A single tyrosine, set on a strand amid charged side chains, histidines and a few hydrophobic residues, marks the site considered here. It belongs to a putative stress protein (general stress protein 26) from Cyclobacteriaceae, possibly represented by just one domain, and the binder is a nanobody. Every structure and every effect on binding described here is computed rather than measured.

Target sequence: MLFHEQESLSEIFHSVRHELHRGALDHKHPFRYIALATQTEEDLDLRYVVLREVDDDLNFYIFSDSRTRKVFHANTNPKVAVLLYHPNKKIQIRVKGQATVHQRDDLSTKMWTRVQGDGKKAYNPRVAPGSRIAHPEEAHQWPETMDDENFTVIKISPNHIDALQLNAQEHLRVEFSKNNDDWEMNWIAP

Starting nanobody: QVQLQESGGGLEQPGGSLRLSCATSGVLDGFMRVGWYRQAPGKQRELVATFIGKDMPVYADFVEGRFTISRDNAKNTVYLQMNGLRPEDTAVYYCHAKDLLDELPPQDQYWGQGTQVTVSS

Here is the predicted structure of the unmutated complex.
């Protein structure tokens, strides 16, 4: 279990932050791949993304191609949700927040330096992700020179975190809500 | 530029212990993260342990309570106490530090040169 009934809310928040940071730092951690929900008024979509960075303020950073639906959604409506699950610790974490899209700015340029070697291919396919193709090999085309033209960083600034600790006997649930740079903490019914 | 200098690596037997040190030229409390990664031959570099801010240590799962990260702020030094060593722990161990993201120099991560840890089979 990640947390127990006898712990204070501050101790539980510390444990939740610890696991979120591990998701970005340890490529084998179950939070490495997270489910990201994005929307417009006319569309709702969900997919796994790689959790690339978590900073001291708990902002999440993911990488994308600018031509994807998630980038279009985030530019249109910044409200997003993230779902994380740890199968061994039996904890579900739900995060709500605001997305900002970073393309060819200081942040995205800095993050591009971390994409090495063949990893650059993920952001340089000649055929835009999600395009219809007649045969699979049509999507296997890359330029000779890889650049950051389509490289995009989505920064997610959390304002609400809901942690559900499954326990065969008694489930535990806590919420953390950001208000004016402070986190309010509450037990809530599972 | 932040400079990181590792020491304390060496050859050890299974079940043995080593203590790694990383002296930094920067103030430890000024880093978003400071800690240890490792790279075995033919493998990707992976987290071992790091501090987040001043007081939150984070460990990789494979550590299994065998390693402990600690710090001495007066000496600007971070330590990794490695107990219960296994042949699988054989790797180059790197000190790593990361500045806050809102400090926008071109370089926000720093690596030491590495120290070899070898655990005989």
């Amino acid at each position: 279990m990640l947390f127990h009934e006898q712990e204070s809310l501050s101790e539980i928040f510390h444990s939740v932050r610890h696991e979120l940071h591990r998701g970005a730092l340890d490529h084998k951690h179950p939070f490495r791949y997270i489910a990201l929900a994005t929307q417009t008024e006319e569309d709702l979509d969900l997919r796994y993304v790689v959790l690339r960075e978590v900073d001291d303020d708990l902002n999440f950073y993911i990488f994308s191609d600018s031509r994807t639906r998630k980038v279009f959604h985030a530019n249109t409506n910044p409200k997003v949700a993230v779902l994380l699950y740890h199968p061994n610790k039996k904890i579900q974490i739900r995060v709500k927040g605001q997305a900002t899209v970073h393309q060819r700015d200081d942040l995205s340029t800095k993050m591009w330096t971390r994409v090495q070697g063949d990893g650059k291919k993920a952001y340089n396919p000649r055929v835009a992700p999600g395009s219809r193709i007649a045969h699979p090999e049509e999507a296997h085309q890359w330029p000779e020179t890889m650049d950051d033209e389509n490289f995009t960083v989505i920064k997610i600034s959390p304002n609400h975190i809901d942690a559900l600790q499954l326990n065969a006997q008694e489930h535990l649930r806590v919420e953390f809500s950001k208000n004016n740079d402070d986190w309010e903490m509450n037990w809530i019914a599972p | 530029q932040v400079q990181l200098q590792e020491s304390g690596g060496g050859l050890e037997q299974p079940g043995g212990s080593l203590r790694l040190s990383c002296a930094t030229s920067g103030v430890l409390d000024g880093f978003m993260r400071v800690g240890w990664y490792r790279q075995a031959p033919g493998k990707q570099r992976e987290l071992v342990a790091t501090f987040i801010g001043k007081d939150m240590p984070v460990y990789a799962d494979f550590v299994e309570g065998r390693f402990t990260i600690s710090r001495d702020n007066a000496k600007n030094t971070v330590y990794l106490q490695m107990n219960g060593l296994r042949p699988e722990d054989t790797a180059v161990y790197y000190c790593h530090a990361k500045d806050l993201l809102d400090e926008l120099p071109p370089q926000d991560q720093y690596w030491g040169q590495g120290t070899q840890v070898t655990v005989s089979s």

Residues are numbered sequentially along each chain, without an antibody numbering scheme. At the outset, the nanobody's CDR2 lies along the target helix bearing H18 and R22, its CDR1 meets E53, D55 and D56, and its CDR3 reaches the tyrosine, Y61, and the helix bearing K110. Each design makes one or more substitutions in the parent, the best nanobody found up to that point.

## Design 1: L104→P

Put simply, L104→P makes the nanobody stick to the target more tightly in the prediction. The CDR3 leucine rests against target D106, whereas proline keeps no lasting contact. Elsewhere, binder L101 gains contact with target E53, and binder Y59 loses a backbone hydrogen bond to target R22. Proline restricts the backbone, so the benefit may come from loop shape. This design becomes the parent.

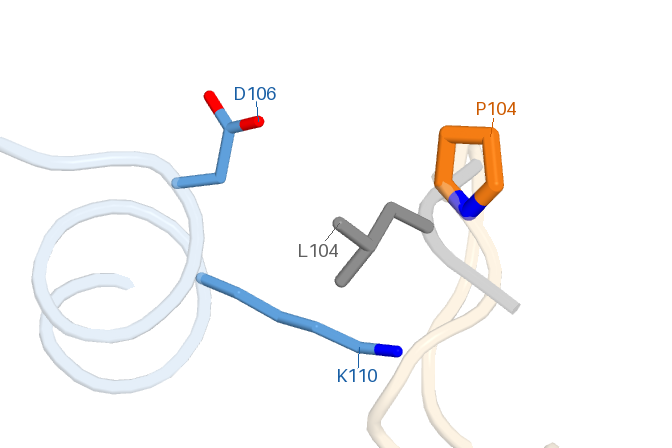
L104→P near target D106 and K110, with the old side chain in gray, the new one in orange and target residues in blue. Throughout, dashed lines are the polar contacts of just the one model drawn; some don't hold up in repeat predictions, and the text doesn't count them.

## Design 2: V58→H/Y59→E

With V58→H/Y59→E, the modelled association seems to improve. In CDR2, valine merely leans on target H18 and R22, while histidine hydrogen-bonds to H18 and D26 and lies against R22 and L25. Binder Y59 had a backbone hydrogen bond to H18; glutamate only grazes R22. Binder I52 also gains contact with L25, although binder D61 loses a salt bridge to target K89.

Histidine, both flat and polar, plausibly suits this mixed surface, but the two substitutions cannot be credited separately. Both are carried forward.

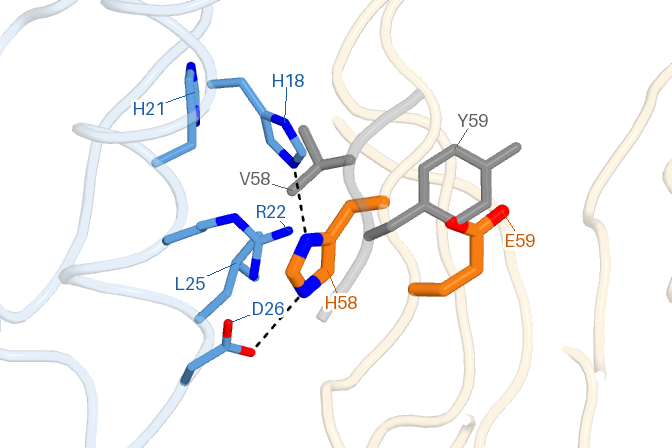
V58→H/Y59→E with target H18, H21, R22, L25 and D26.

## Design 3: M32→F

The predicted effect of M32→F on binding is strongly detrimental. In the parent, this CDR1 methionine lies against target E53 and D55; with phenylalanine, the nanobody cannot be placed reliably. A flexible chain may adapt to this acidic strand where a rigid ring cannot.

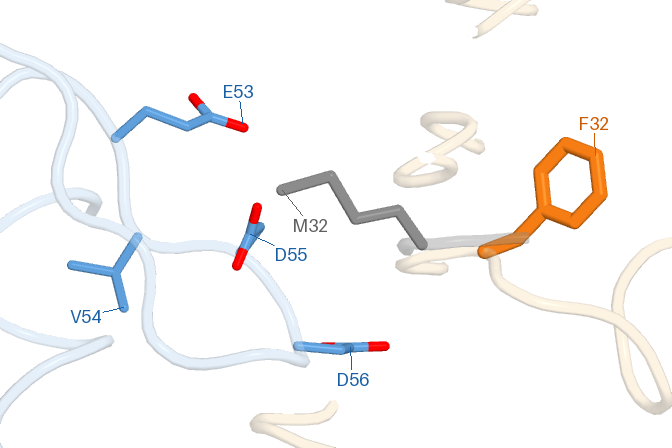
M32→F beside target E53, V54, D55 and D56.

## Design 4: P57→Q/P104→I

P57→Q/P104→I is expected to make the nanobody hold the target far less tightly. Binder P57 only brushes target H18, and P104 has no persistent contact, yet the model of the variant settles on no dependable arrangement. Removing prolines could loosen CDR2, CDR3 or both, but neither substitution can be singled out.

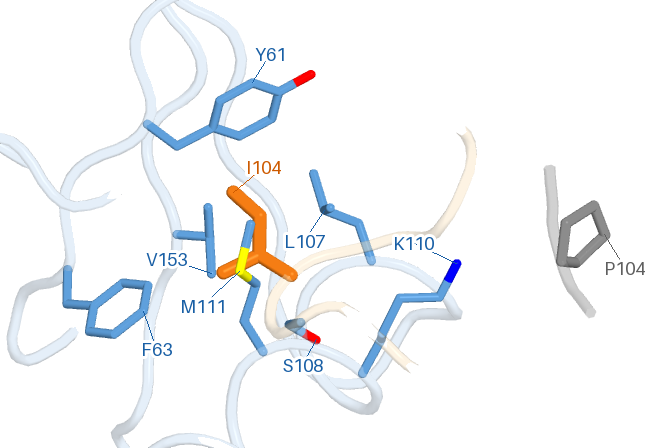
P104→I, laid onto the parent's pose, with target Y61, F63, L107, S108, K110, M111 and V153.

## Design 5: L101→Y

With L101→Y, the computed association seems to deteriorate. The CDR3 leucine nestles against target E53, Y61 and M111, and tyrosine maintains none of these contacts. The small hydrophobic patch formed by Y61 and M111 probably fits a compact aliphatic side chain better than a long ring.

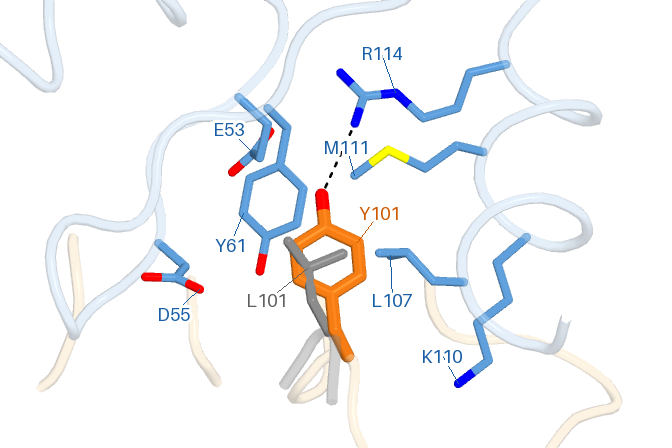
L101→Y with target E53, D55, Y61, L107, K110, M111 and R114.

## Design 6: R33→K

The effect of R33→K on predicted binding is severely unfavorable, and the complex becomes uncertain. The CDR1 arginine lies against target L25, forms a salt bridge with E53 and hydrogen-bonds to the backbone of V54. Lysine keeps the charge but is shorter and lacks the flat guanidinium group, which suggests that charge alone is insufficient.

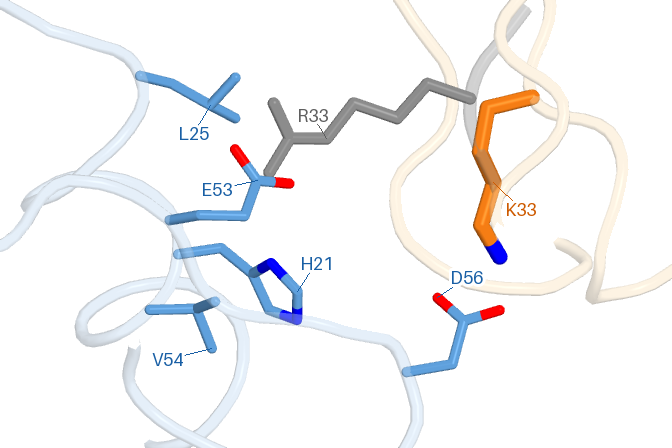
R33→K, placed on the parent's pose, with target H21, L25, E53, V54 and D56.

## Design 7: L101→F

In the model, L101→F makes the nanobody stick much less tightly. Leucine's contacts with target E53, Y61 and M111 give way to an unresolved binding mode. Phenylalanine is hydrophobic and lacks tyrosine's hydroxyl, so shape is the likelier problem for both rings.

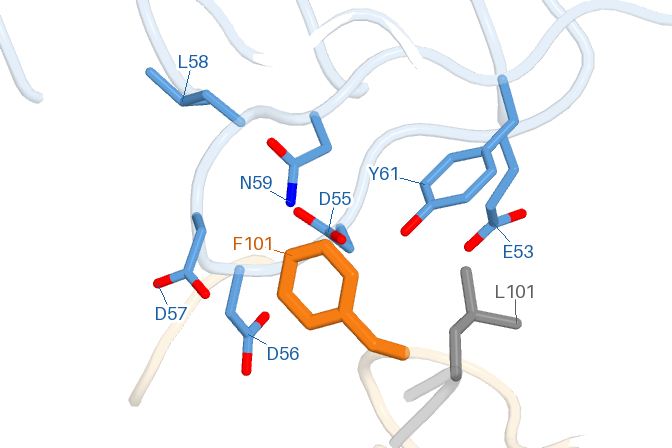
L101→F, overlaid on the parent's pose, with target E53, D55, D56, D57, L58, N59 and Y61.

## Design 8: L101→R

With L101→R, the predicted association seems to deteriorate sharply, leaving no trustworthy placement. Arginine might in principle pair with target E53, but it brings a long, charged chain to the spot where leucine meets Y61 and M111. Again, a compact nonpolar group appears to fit best.

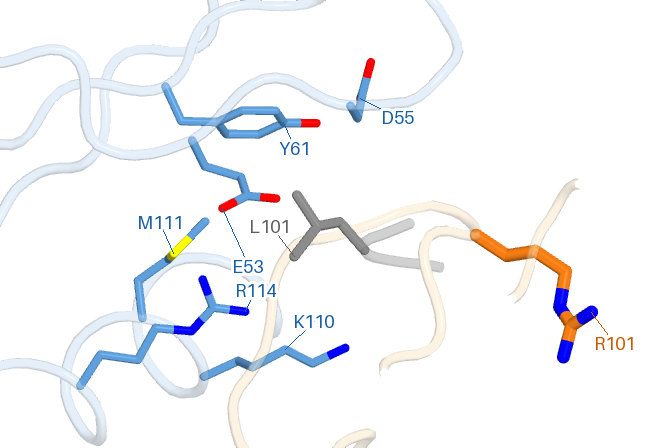
L101→R, laid onto the parent's pose, with target E53, D55, Y61, K110, M111 and R114.

## Design 9: G53→R

The computed effect of G53→R is highly detrimental. This CDR2 glycine lies just within reach of target D56, but arginine yields no credible complex despite its complementary charge. There may be too little room for it, or the loop may need glycine's backbone freedom.

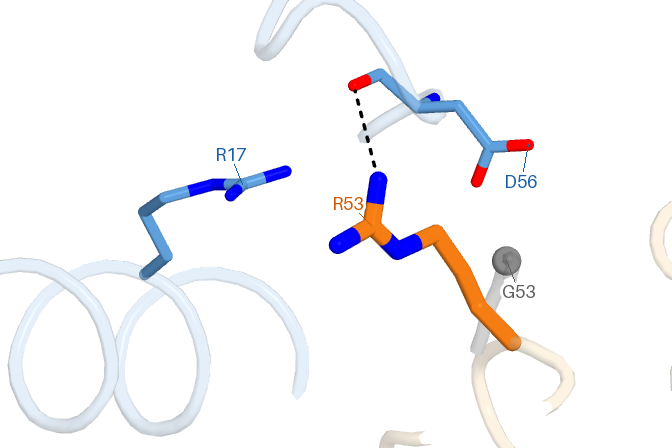
G53→R near target R17 and D56.

## Design 10: R33→Y

R33→Y is predicted to make the nanobody grip the target far more weakly, with no well-defined orientation. Tyrosine can offer a hydrophobic face to target L25 and can form hydrogen bonds, but it cannot reproduce arginine's salt bridge with E53, which may contribute to the loss.

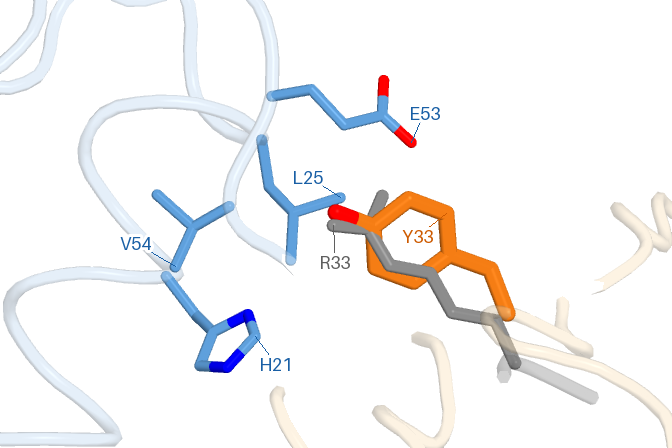
R33→Y with target H21, L25, E53 and V54.

## Design 11: R33→L/P57→M

With R33→L/P57→M, the modelled association seems to fall away steeply, and the nanobody's position is left in doubt. Leucine cannot make arginine's polar contacts with target E53 and V54, while methionine replaces a proline that only skims H18. Losing the arginine could be explanation enough, although this pair does not isolate it.

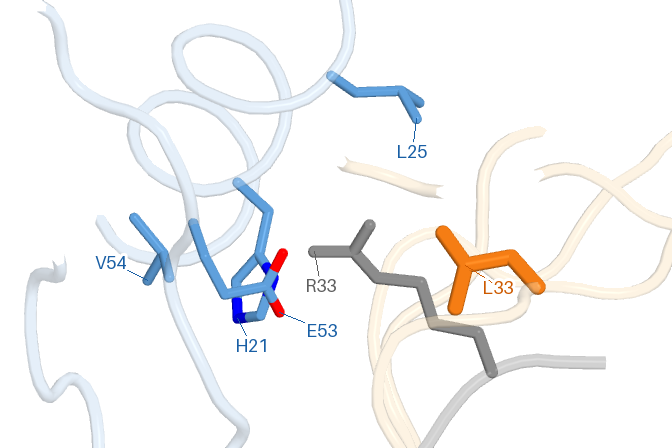
R33→L with target H21, L25, E53 and V54.

## Design 12: P105→L

The predicted effect of P105→L on binding is roughly neutral. Proline and leucine alike make only glancing contact with target K110, so this CDR3 position seems to tolerate the exchange. With no clear gain, the parent keeps its proline.

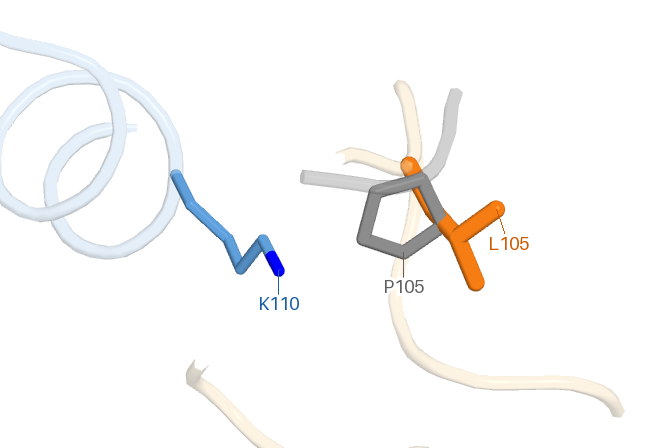
P105→L beside target K110.

## Design 13: R33→V/L100→Y

Put simply, R33→V/L100→Y makes the nanobody stick far less tightly in the computation, which finds no convincing complex. Valine is too short and nonpolar to reach target E53 as arginine does. Binder L100, in CDR3, only grazes target D56 and K110, and the effect of tyrosine there cannot be separated from the loss of R33.

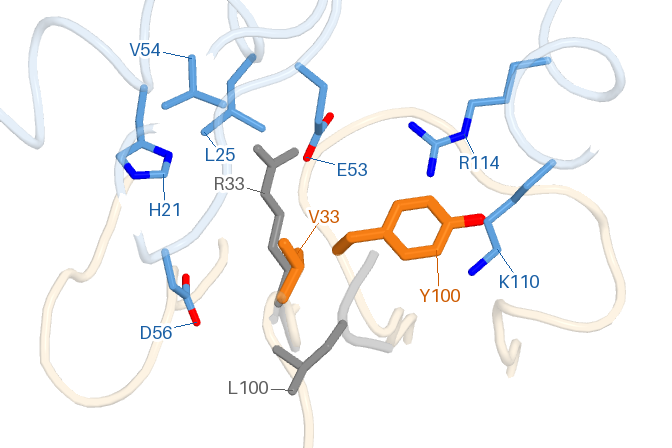
R33→V/L100→Y, placed on the parent's pose, with target H21, L25, E53, V54, D56, K110 and R114.

## Design 14: L101→H/P105→D

With L101→H/P105→D, the predicted association seems to worsen greatly, and no reliable binding mode emerges. Histidine puts a polar ring where leucine meets target Y61 and M111, while aspartate replaces a proline at the fringe of K110. Earlier results cast suspicion on position 101, but the aspartate may also contribute.

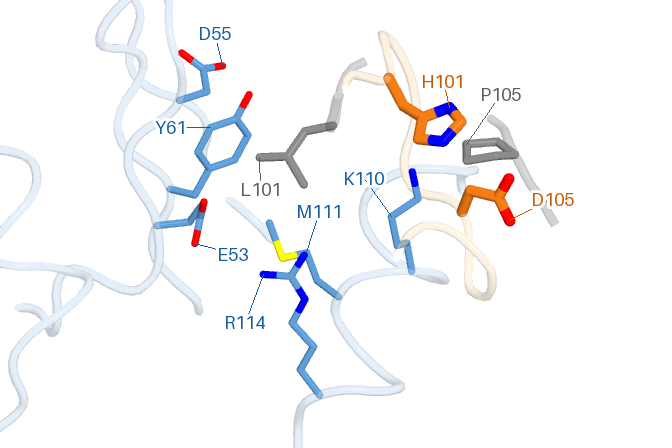
L101→H/P105→D, overlaid on the parent's pose, with target E53, D55, Y61, K110, M111 and R114.

## Design 15: R33→V/D108→G

The modelled effect of R33→V/D108→G is strongly adverse. Besides the arginine, the pair removes a CDR3 aspartate that lies against target K110 and forms a salt bridge with R114. The nanobody can no longer be positioned with confidence, perhaps because it loses charge pairing on both sides of the site.

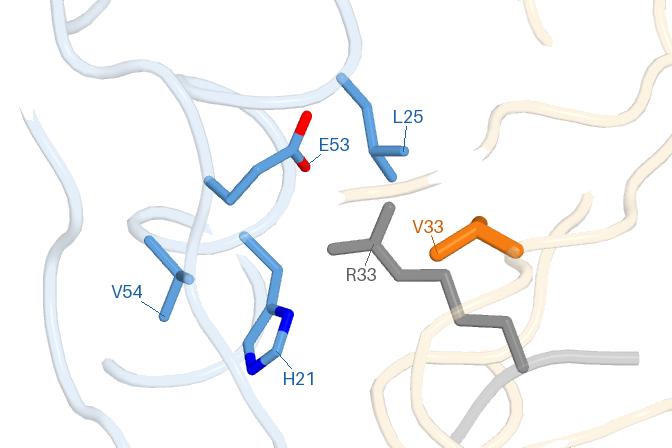
R33→V with target H21, L25, E53 and V54.

## Design 16: R33→Y/D108→W

R33→Y/D108→W makes the nanobody stick less tightly, according to the prediction. Tyrosine preserves the contact with target L25 and the hydrogen bond to the V54 backbone, but meets E53 through a hydrogen bond instead of a salt bridge. Tryptophan lies against target K110 and R114, giving up aspartate's salt bridge to the latter.

The loss is smaller than with R33→Y alone, so the broad ring at 108 may partly compensate. The parent nevertheless stands.

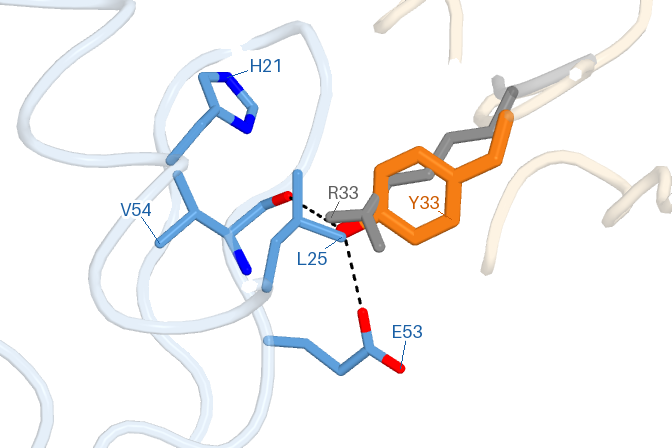
R33→Y with target H21, L25, E53 and V54.

## Design 17: L100→H

With L100→H, the predicted association seems to improve greatly. Leucine only brushes target D56 and K110, whereas histidine forms a hydrogen bond to D56. Giving this acidic loop residue a polar partner plausibly explains the gain, which comes even though binder R33 loses its hydrogen bond to the V54 backbone and binder K98 loses a salt bridge with target E53. The substitution is kept.

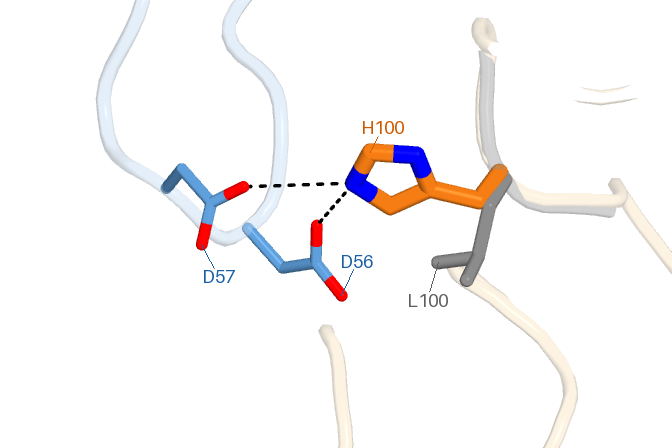
L100→H beside target D56 and D57.

## What the target asks of a binder

The best design overall carries V58→H/Y59→E/L100→H/L104→P. It is predicted to bind far better than the starting nanobody, and its interface is modelled with confidence.

Final nanobody: QVQLQESGGGLEQPGGSLRLSCATSGVLDGFMRVGWYRQAPGKQRELVATFIGKDMPHEADFVEGRFTISRDNAKNTVYLQMNGLRPEDTAVYYCHAKDHLDEPPPQDQYWGQGTQVTVSS

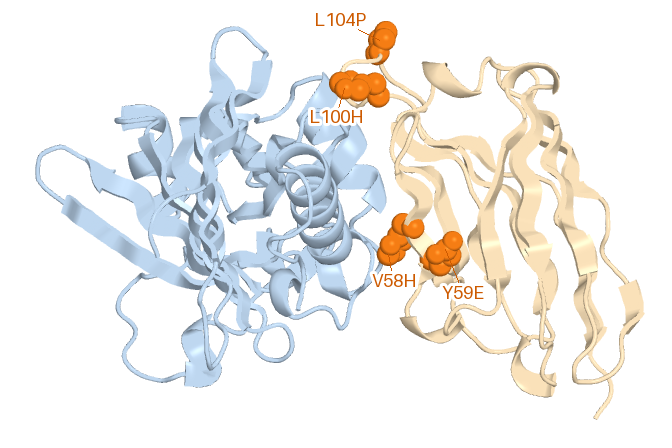
The final complex, with the target in pale blue, the binder in pale orange and the side chains that differ from the start as orange spheres.

The predictions favor arginine at binder position 33, spanning target L25 and E53, and leucine at 101, fitted against target Y61 and M111. Every design that replaces either is computed to bind less well. They also favor flexible methionine at 32 beside target D55, and a hydrogen-bonding histidine at 100 facing target D56. Along the target helix and loop bearing H18, R22, L25 and D26, they favor histidine at 58, tested only together with glutamate at 59.

For loop shape, the models appear to prefer glycine at 53 and proline at 104, while 105 accepts either proline or leucine. They argue against rings at 32 and 101, against lysine as a stand-in for R33, and against adding arginine at 53 or 101 merely because a target acid lies nearby. On this surface, the predictions favor polar partners for the acidic residues where the side chain also fits the space.